The target is the general stress protein FMN-binding split barrel domain-containing protein from Sphingobium.

Target sequence: MSMLLENLSRKMKEIDFAMLATHSGGGAIGSRLISNNREVDYDGSAWFFTEETTLMVSDFKADPAVNLSYQGKSGLFSRRPFFLAVQGTAMLIRDKDQFETHWTIGLEKWWPQGPQMPGLVLLKVIGERAHYWDGEEEGELLMDGAH

Starting binder sequence: SIYEEGKELMMNLWDAYADGNIDATIEAAEKLIEFFESRDPEIAERLKEFKAKAEKMKEEKLPFKPGYPEFFELYFMLQEIANAVEEFLDELEQ

This is the structural model for those sequences.
């Protein structure tokens, strides 16, 4: 993992929620809040659990292109703004063995029934291009999302 | 200090919300309301609105987790409150 990616990963782990933008049909784009798993490092793919009943799940079937953005502060009272926008591709995974692999104990706060809860789905967002703003520093990272 | 107390109370509210604990979220909001009622009534009013919405979600048994619109609405309110609290506390640092 590159030094830049390691730095972005550390900053992302300080952020509780991300915004996921999806195609909602007819040329429209929808956005919603999604919980960031602060227990795992970002390596170019982000993994989220969600529920089949949420509107965003159907969006991926039509067009898997997404934008995943993180708006944070490094700490609640930090003066150094941090923003990250990740251009990527979403994949829905319903294989329950993969749920067990990506489950961490901290997720029980959202889904107390655990990874085998009916209606649970796993979302993988493969990052392709990230643009970041870290204070006055701005940059871009092209990611090889194949792995 | 008043600064440190206000900061801790705000962090407790944010952490309770981010932990998905609706009871702790309501309790933390009440403590912040008590802190701000005499110090900045406008912030206290925003906190009362936040608390009332969380209480309504609890009464109606609405999902208190990401992916649902009511939880998202609270997140926006929380961000506005946190910004206002930070501005208030910054003015205390002299």
């Amino acid at each position: 993992m590159s030094m830049l990616l390691e730095n972005l990963s550390r900053k992302m782990k300080e952020i509780d929620f991300a915004m996921l933008a999806t195609h909602s049909g007819g040329g429209a784009i929808g956005s919603r809040l999604i919980s960031n798993n602060r227990e795992v490092d970002y390596d170019g793919s982000a993994w989220f659990f969600t529920e089949e009943t949420t509107l965003m799940v159907s969006d991926f079937k039509a067009d898997p292109a997404v934008n995943l953005s993180y708006q944070g502060k490094s700490g609640l009272f930090s003066r150094r703004p941090f923003f990250l926008a990740v251009q990527g591709t979403a994949m829905l995974i319903r294989d329950k063995d993969q749920f067990e692999t990506h489950w961490t104990i901290g997720l029980e706060k959202w889904w107390p029934q655990g990874p085998q809860m009916p209606g649970l789905v796993l979302l993988k967002v493969i990052g392709e291009r990230a643009h970041y703003w870290d204070g006055e520093e701005e940059g871009e990272l092209l990611m090889d999302g194949a792995h | 200090s008043i600064y440190e107390e206000g900061k801790e109370l705000m962090m407790n509210l944010w952490d309770a919300y981010a932990d998905g604990n609706i009871d702790a979220t309501i309790e933390a909001a009440e403590k912040l309301i008590e802190f701000f009622e005499s110090r900045d009534p406008e912030i206290a009013e925003r906190l009362k609105e936040f608390k009332a919405k969380a209480e309504k979600m609890k009464e109606e048994k609405l999902p208190f987790k990401p992916g649902y619109p009511e939880f998202f609405e609270l997140y926006f309110m929380l961000q506005e409150i946190a910004n206002a609290v930070e501005e208030f506390l910054d003015e205390l640092e002299q």

Nothing here is measured: all structures and binding outcomes are computed predictions.

Problem: In what direction, if any, would Lys65Pro move predicted binding?

Solution: Sharply downward. In a binder loop, Lys65 forms a salt bridge with target Glu51, rests against target Trp110 and hydrogen-bonds to its backbone. The mutant cannot be placed reliably on the target, perhaps because proline restricts the loop's shape.

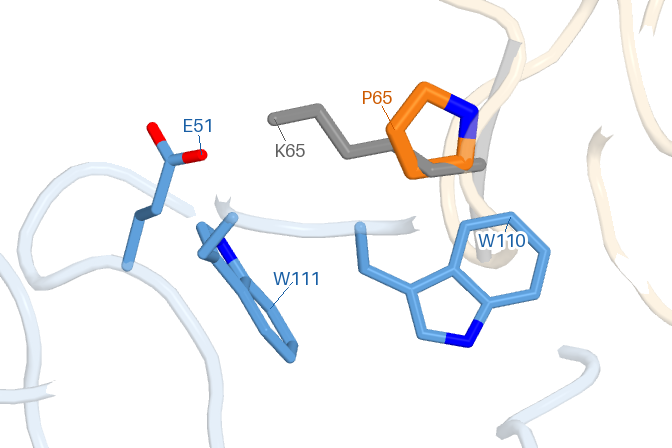
Lys65Pro is shown with the old side chain gray, the new one orange, and target Glu51, Trp110 and Trp111 blue. In every panel, a dashed line is a polar contact in that particular model; some don't hold up in repeat predictions, and the text doesn't count them.

Problem: True or false: Ala18Gln is predicted to outperform the best design so far.

Solution: False, it falls far short. Ala18, in the binder's first helix, nestles against target Asp16 and Phe17. With glutamine no dependable binding arrangement emerges, suggesting too little room for a longer side chain.

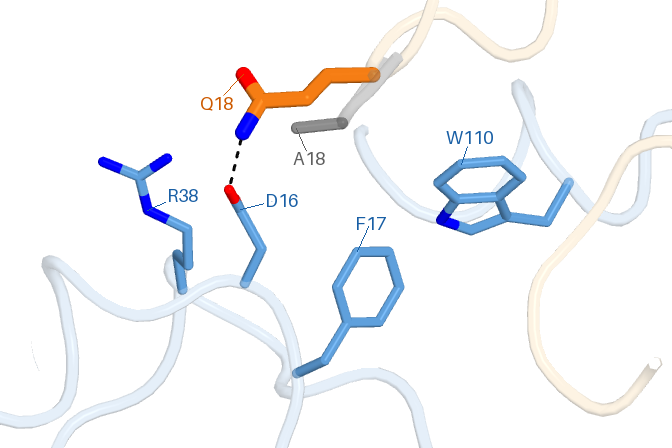
Ala18Gln appears with target Asp16, Phe17, Arg38 and Trp110.

Problem: Gain, loss or no change from Phe64Tyr?

Solution: Essentially no predicted change. Either ring at this loop position only grazes target Trp110. A backbone hydrogen bond appears between binder Gly67 and target Leu33 without evident benefit, and the replacement is not kept.

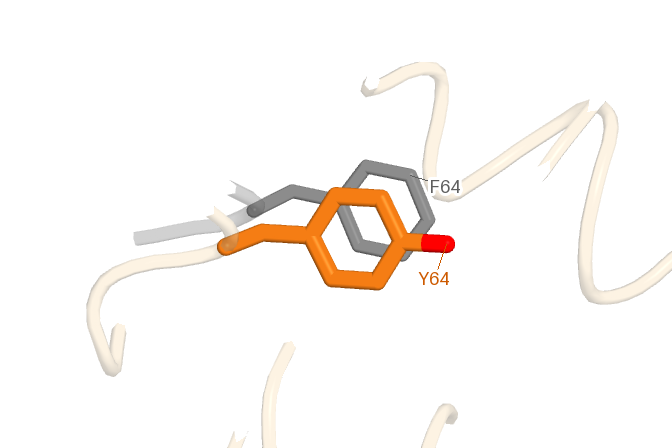
Phe64Tyr has no target residue near enough to draw.

Problem: Would you expect Ala18Gly to help the binder engage the target?

Solution: No, it is predicted to hinder engagement. Glycine keeps the backbone hydrogen bond to target Lys109 but loses the packing against target Asp16 and Phe17, while binder Trp14 loses its hydrogen bond to that aspartate. Alanine's methyl group probably fills a small space and steadies the helix.

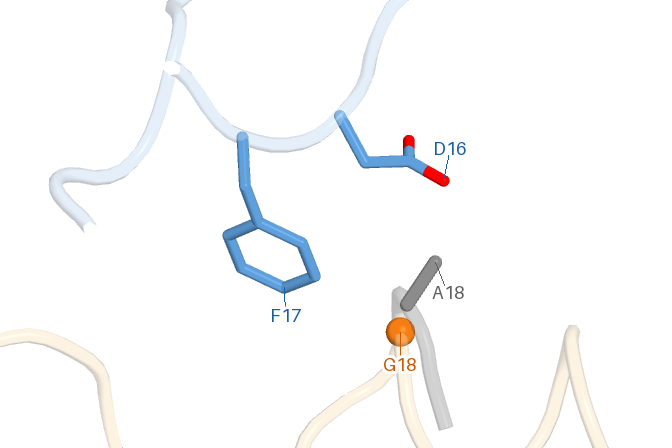
Ala18Gly appears with target Asp16 and Phe17.

Problem: Would the Gly20Ile mutant bind less well than the best design so far?

Solution: Yes, far less well, by prediction. Binder Gly20 scarcely reaches target Trp110, yet the mutant has no credible docked position. The loop may need a backbone shape or close clearance that glycine allows and branched isoleucine does not.

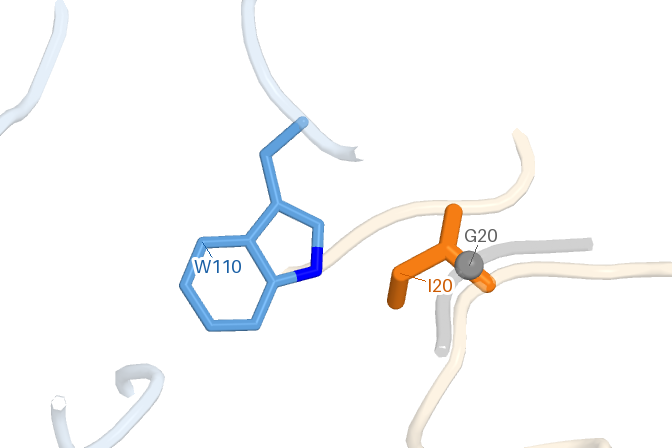
Gly20Ile appears with target Trp110.

Problem: Does Lys7Leu/Phe71Leu retain less predicted affinity than the best design so far?

Solution: Yes, it retains less. Binder position 7, in the first helix, lets go of target Phe77. In the fourth helix, Leu71 still meets target Leu33 and Trp110 but misses target Phe17, which the larger ring reaches. Binder Lys65 also leaves target Trp110. Neither replacement can be blamed alone.

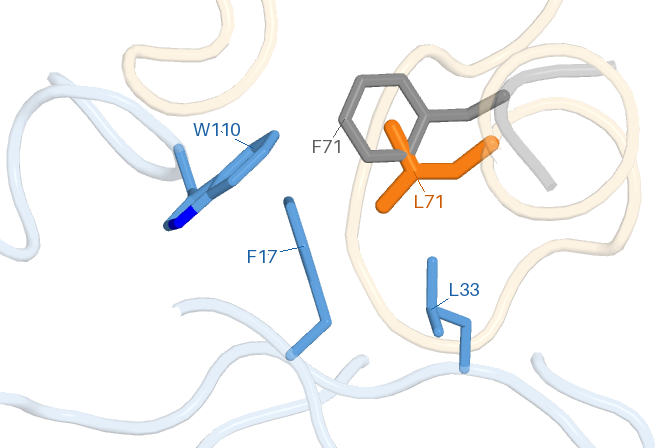
Phe71Leu appears with target Phe17, Leu33 and Trp110.

Problem: Which way, if any, would Trp14Tyr/Tyr17Phe shift predicted binding?

Solution: Upward, and both replacements are carried forward. In the binder's first helix, Tyr14 preserves the hydrogen bond to target Asp16 and trades packing against target Leu76 for Asp16, Lys73 and Phe77. Binder position 17 still meets target Phe17 without its hydroxyl, and binder Gly67 gains a backbone bond to target Leu33. The smaller ring at 14 may fit better, but the two contributions cannot be separated.

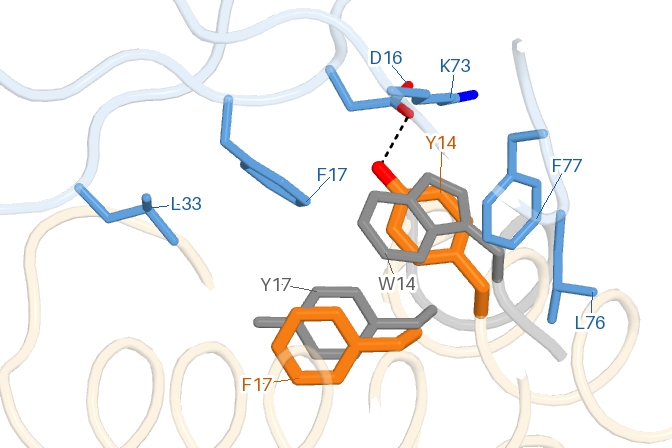
Trp14Tyr/Tyr17Phe appears with target Asp16, Phe17, Leu33, Lys73, Leu76 and Phe77.

Problem: True or false: Gln79Arg would beat the best design so far in modelled binding.

Solution: True, and it is kept. Gln79, in the binder's fourth helix, makes no lasting target contact. Arginine hydrogen-bonds to the backbone of target Gly72 and Ser74 and lies against target Leu76. Its length and hydrogen-bond donors plausibly suit this loop's carbonyls. Binder Tyr3 and Lys7 also pick up contact with target Phe77.

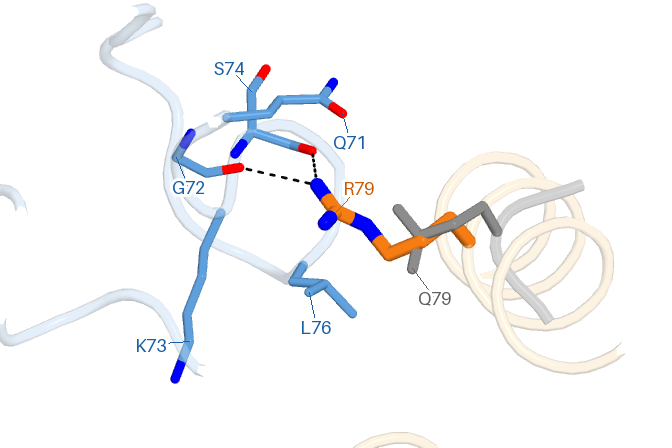
Gln79Arg appears with target Gln71, Gly72, Lys73, Ser74 and Leu76.

Problem: Does Asn83His bring a gain, a loss or no change?

Solution: No appreciable change is predicted, so Asn83 stays. Both side chains at this fourth-helix position merely brush target Gly75, apparently leaving the histidine ring little to engage.

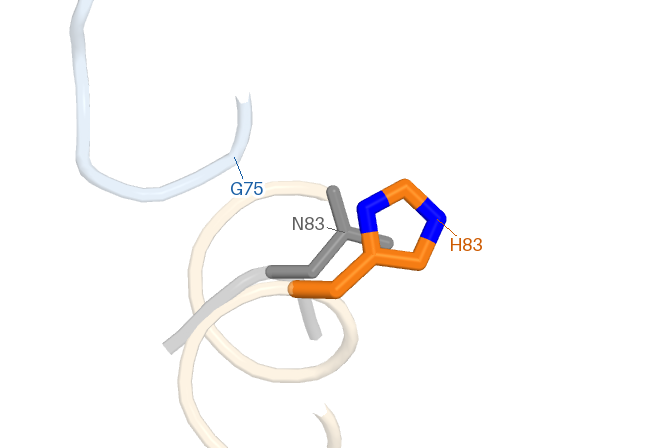
Asn83His appears with target Gly75.

Problem: Would you expect Lys7Met/Phe71Ser to aid binding?

Solution: No, it is expected to hinder binding severely. Binder Met7 gives up target Phe77 and only skims target Leu76. Small, polar Ser71 loses the ring's packing against target Phe17, Leu33 and Trp110. Lost hydrophobic contact is a likely cause, though each replacement's share is unknown.

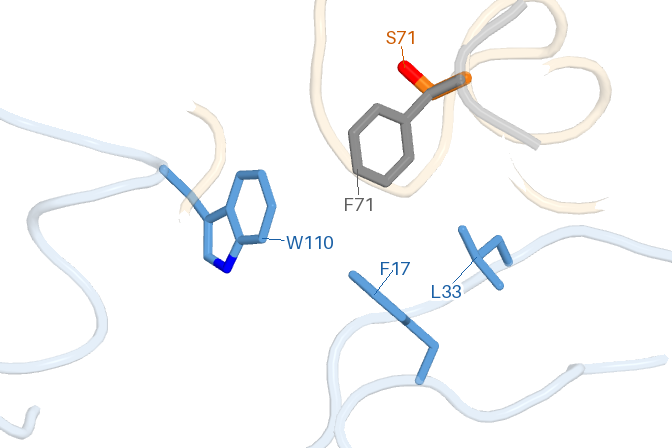
Phe71Ser appears with target Phe17, Leu33 and Trp110.

Problem: Would Arg79Gln/Glu86Ala bind less well than the best design so far?

Solution: Yes, its predicted binding is weaker. Binder Gln79 surrenders arginine's contacts with target Gly72, Ser74 and Leu76. Further along the helix, Ala86 touches target Gly75 and Leu76 but lacks glutamate's hydrogen bond to the Gly75 backbone and its contact with target Phe77. Undoing the earlier gain at 79 could suffice to explain the drop.

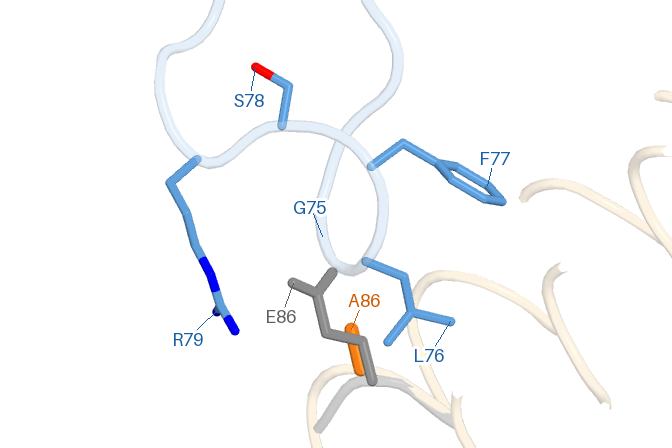
Glu86Ala appears with target Gly75, Leu76, Phe77, Ser78 and Arg79.

Problem: Does Pro66Leu/Arg79Leu hold less computed affinity than the best design so far?

Solution: Yes, much less. Pro66, in the binder's loop, fits against target Phe17, Ile34, Ser35 and Trp110, whereas the mutant yields no trustworthy complex. Leucine lacks both proline's rigidity and arginine's side-chain hydrogen bonds, so either replacement or both could be responsible.

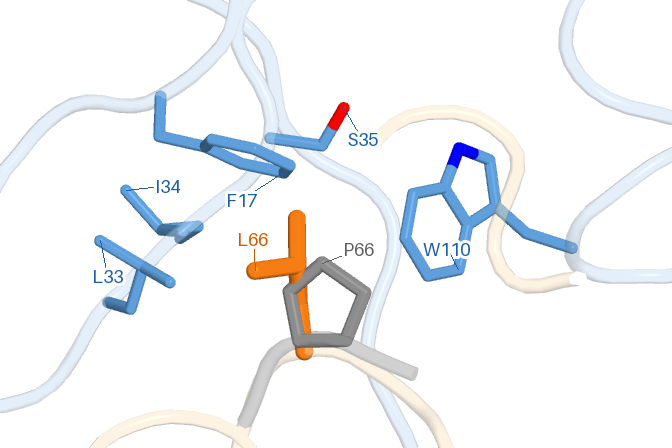
Pro66Leu appears with target Phe17, Leu33, Ile34, Ser35 and Trp110.

Problem: In what direction, if any, does Lys65Ile/Tyr68Met move modelled binding?

Solution: Downward. Binder Ile65 touches target Glu51 and Trp110 without lysine's polar bonds. In the same loop, Tyr68 hydrogen-bonds to target Glu51 and Thr53 and leans on Thr54, while Met68 finds no stable partner. Losing tyrosine's ring and hydroxyl may matter, but this pair does not isolate that effect.

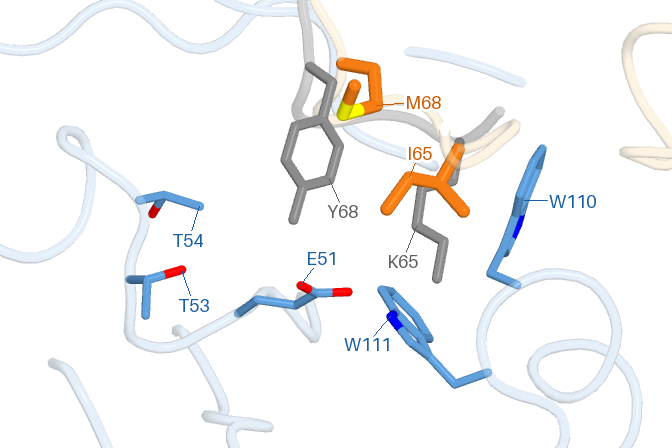
Lys65Ile/Tyr68Met appears with target Glu51, Thr53, Thr54, Trp110 and Trp111.

Problem: True or false: Phe71Asp is predicted to bind better than the best design so far.

Solution: False, it underperforms. Binder Phe71 sits among target Phe17, Leu33 and Trp110, while aspartate makes only glancing contact with the leucine. This single replacement suggests that the hydrophobic patch prefers a large nonpolar partner to a short, charged one.

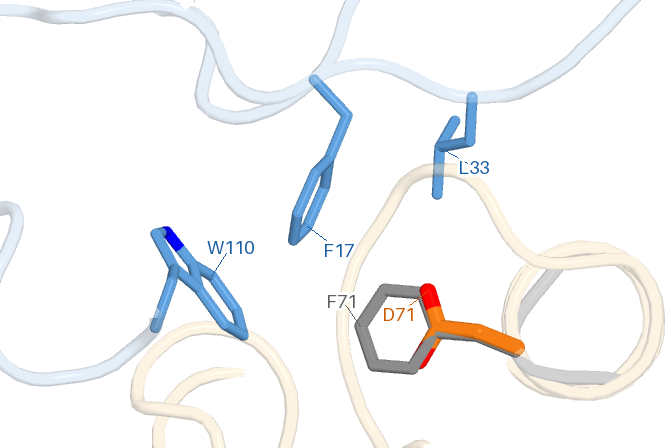
Phe71Asp appears with target Phe17, Leu33 and Trp110.

Problem: Gain, loss or no change from Lys65Arg?

Solution: No real change in predicted binding, so lysine stays. Arginine preserves the positive charge, the salt bridge to target Glu51 and the packing against target Trp110. The hydrogen bond to that tryptophan's backbone disappears at no apparent cost.

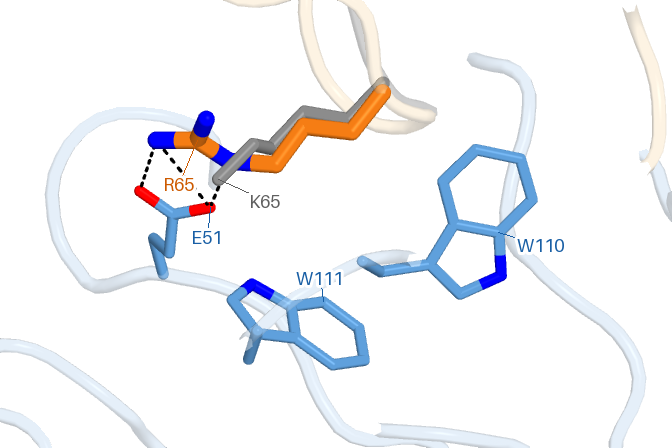
Lys65Arg appears with target Glu51, Trp110 and Trp111.

Problem: Would you expect Phe72Asp to help the binder engage the target?

Solution: Yes, it is predicted to help, and it is carried forward. Phe72, in the binder's fourth helix, lies against target Met19 and Leu33. Aspartate keeps contact with Leu33 and adds a hydrogen bond to its backbone, plausibly satisfying an exposed amide on the strand. Binder Phe76 takes over target Met19, and binder Pro66 gains contact with Leu33 as binder Phe71 loses it.

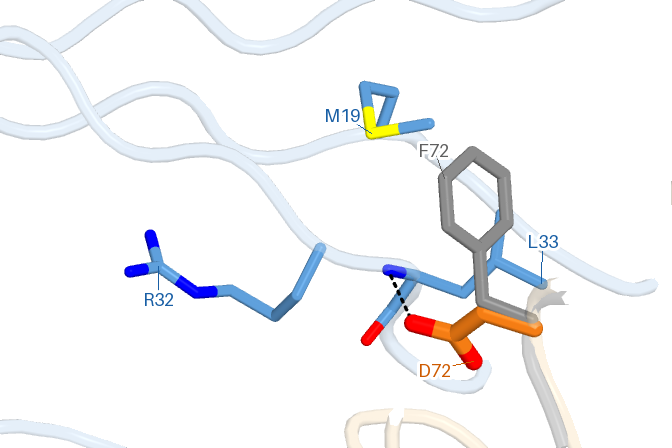
Phe72Asp appears with target Met19, Arg32 and Leu33.

Problem: Would the Pro66Val/Arg79Asp mutant bind less well than the best design so far?

Solution: Yes, the predicted loss is large. Binder Val66 keeps target Phe17, Ser35 and Trp110 but loses Leu33 and Ile34, and binder Gly67 loses its backbone bond to that strand. Binder Asp79 makes none of arginine's contacts, probably because a short acid neither reaches nor complements backbone carbonyls. A new hydrogen bond from binder Asn83 to target Lys73 does not offset the combined damage.

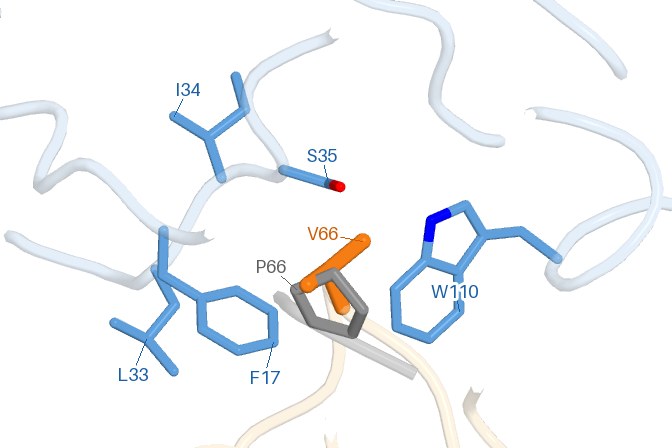
Pro66Val appears with target Phe17, Leu33, Ile34, Ser35 and Trp110.

Problem: Does Lys65Met retain less predicted affinity than the best design so far?

Solution: No, about the same, and it is not adopted. Methionine gives up the salt bridge to target Glu51 and lies against target Trp110 and Trp111. Binder Tyr68 loses its hydrogen bonds to the target, while binder Asp19 gains a salt bridge with target Lys109. These changes may balance, so a charge at 65 seems dispensable.

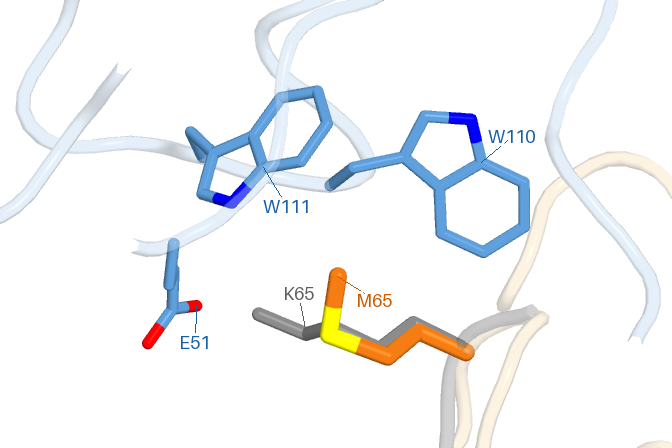
Lys65Met appears with target Glu51, Trp110 and Trp111.

The best design overall carries Trp14Tyr/Tyr17Phe/Phe72Asp/Gln79Arg. Its interface is modelled with confidence, and it is predicted to bind far better than the starting design.

Final binder sequence: SIYEEGKELMMNLYDAFADGNIDATIEAAEKLIEFFESRDPEIAERLKEFKAKAEKMKEEKLPFKPGYPEFDELYFMLREIANAVEEFLDELEQ

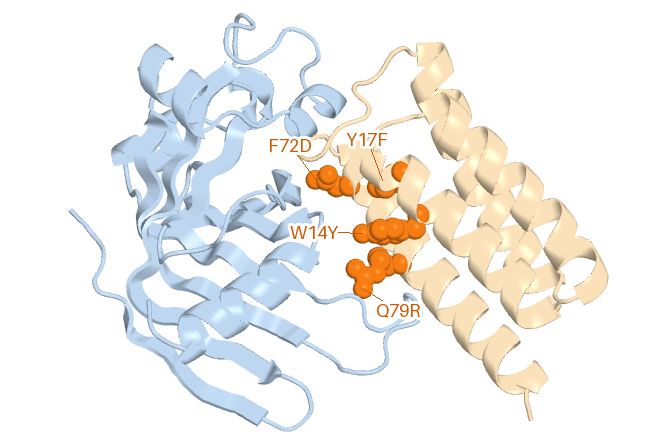
The final complex shows the target in pale blue and the binder in pale orange, with the replaced side chains as orange spheres.

The predictions favor a binder that covers the hydrophobic patch of target Phe17, Leu33 and Trp110 while hydrogen-bonding to the target's backbone. On the binder, that means a large nonpolar ring at 71, aspartate at 72 for the backbone of target Leu33, and arginine at 79 for the backbone of target Gly72 and Ser74. Alanine suits binder position 18 better than glycine or glutamine, and Tyr14 with Phe17 is favored as a pair. Binder Pro66 and Tyr68 look worth preserving, as do Lys7 and Glu86 beside target Phe77, although the evidence comes only from paired replacements.

Binder position 65 accepts lysine, arginine or methionine, all long, flexible chains that can lie against target Trp110, while 64 tolerates tyrosine and 83 histidine. The predictions argue against proline at 65, isoleucine in place of Gly20, and small polar or acidic side chains at 71.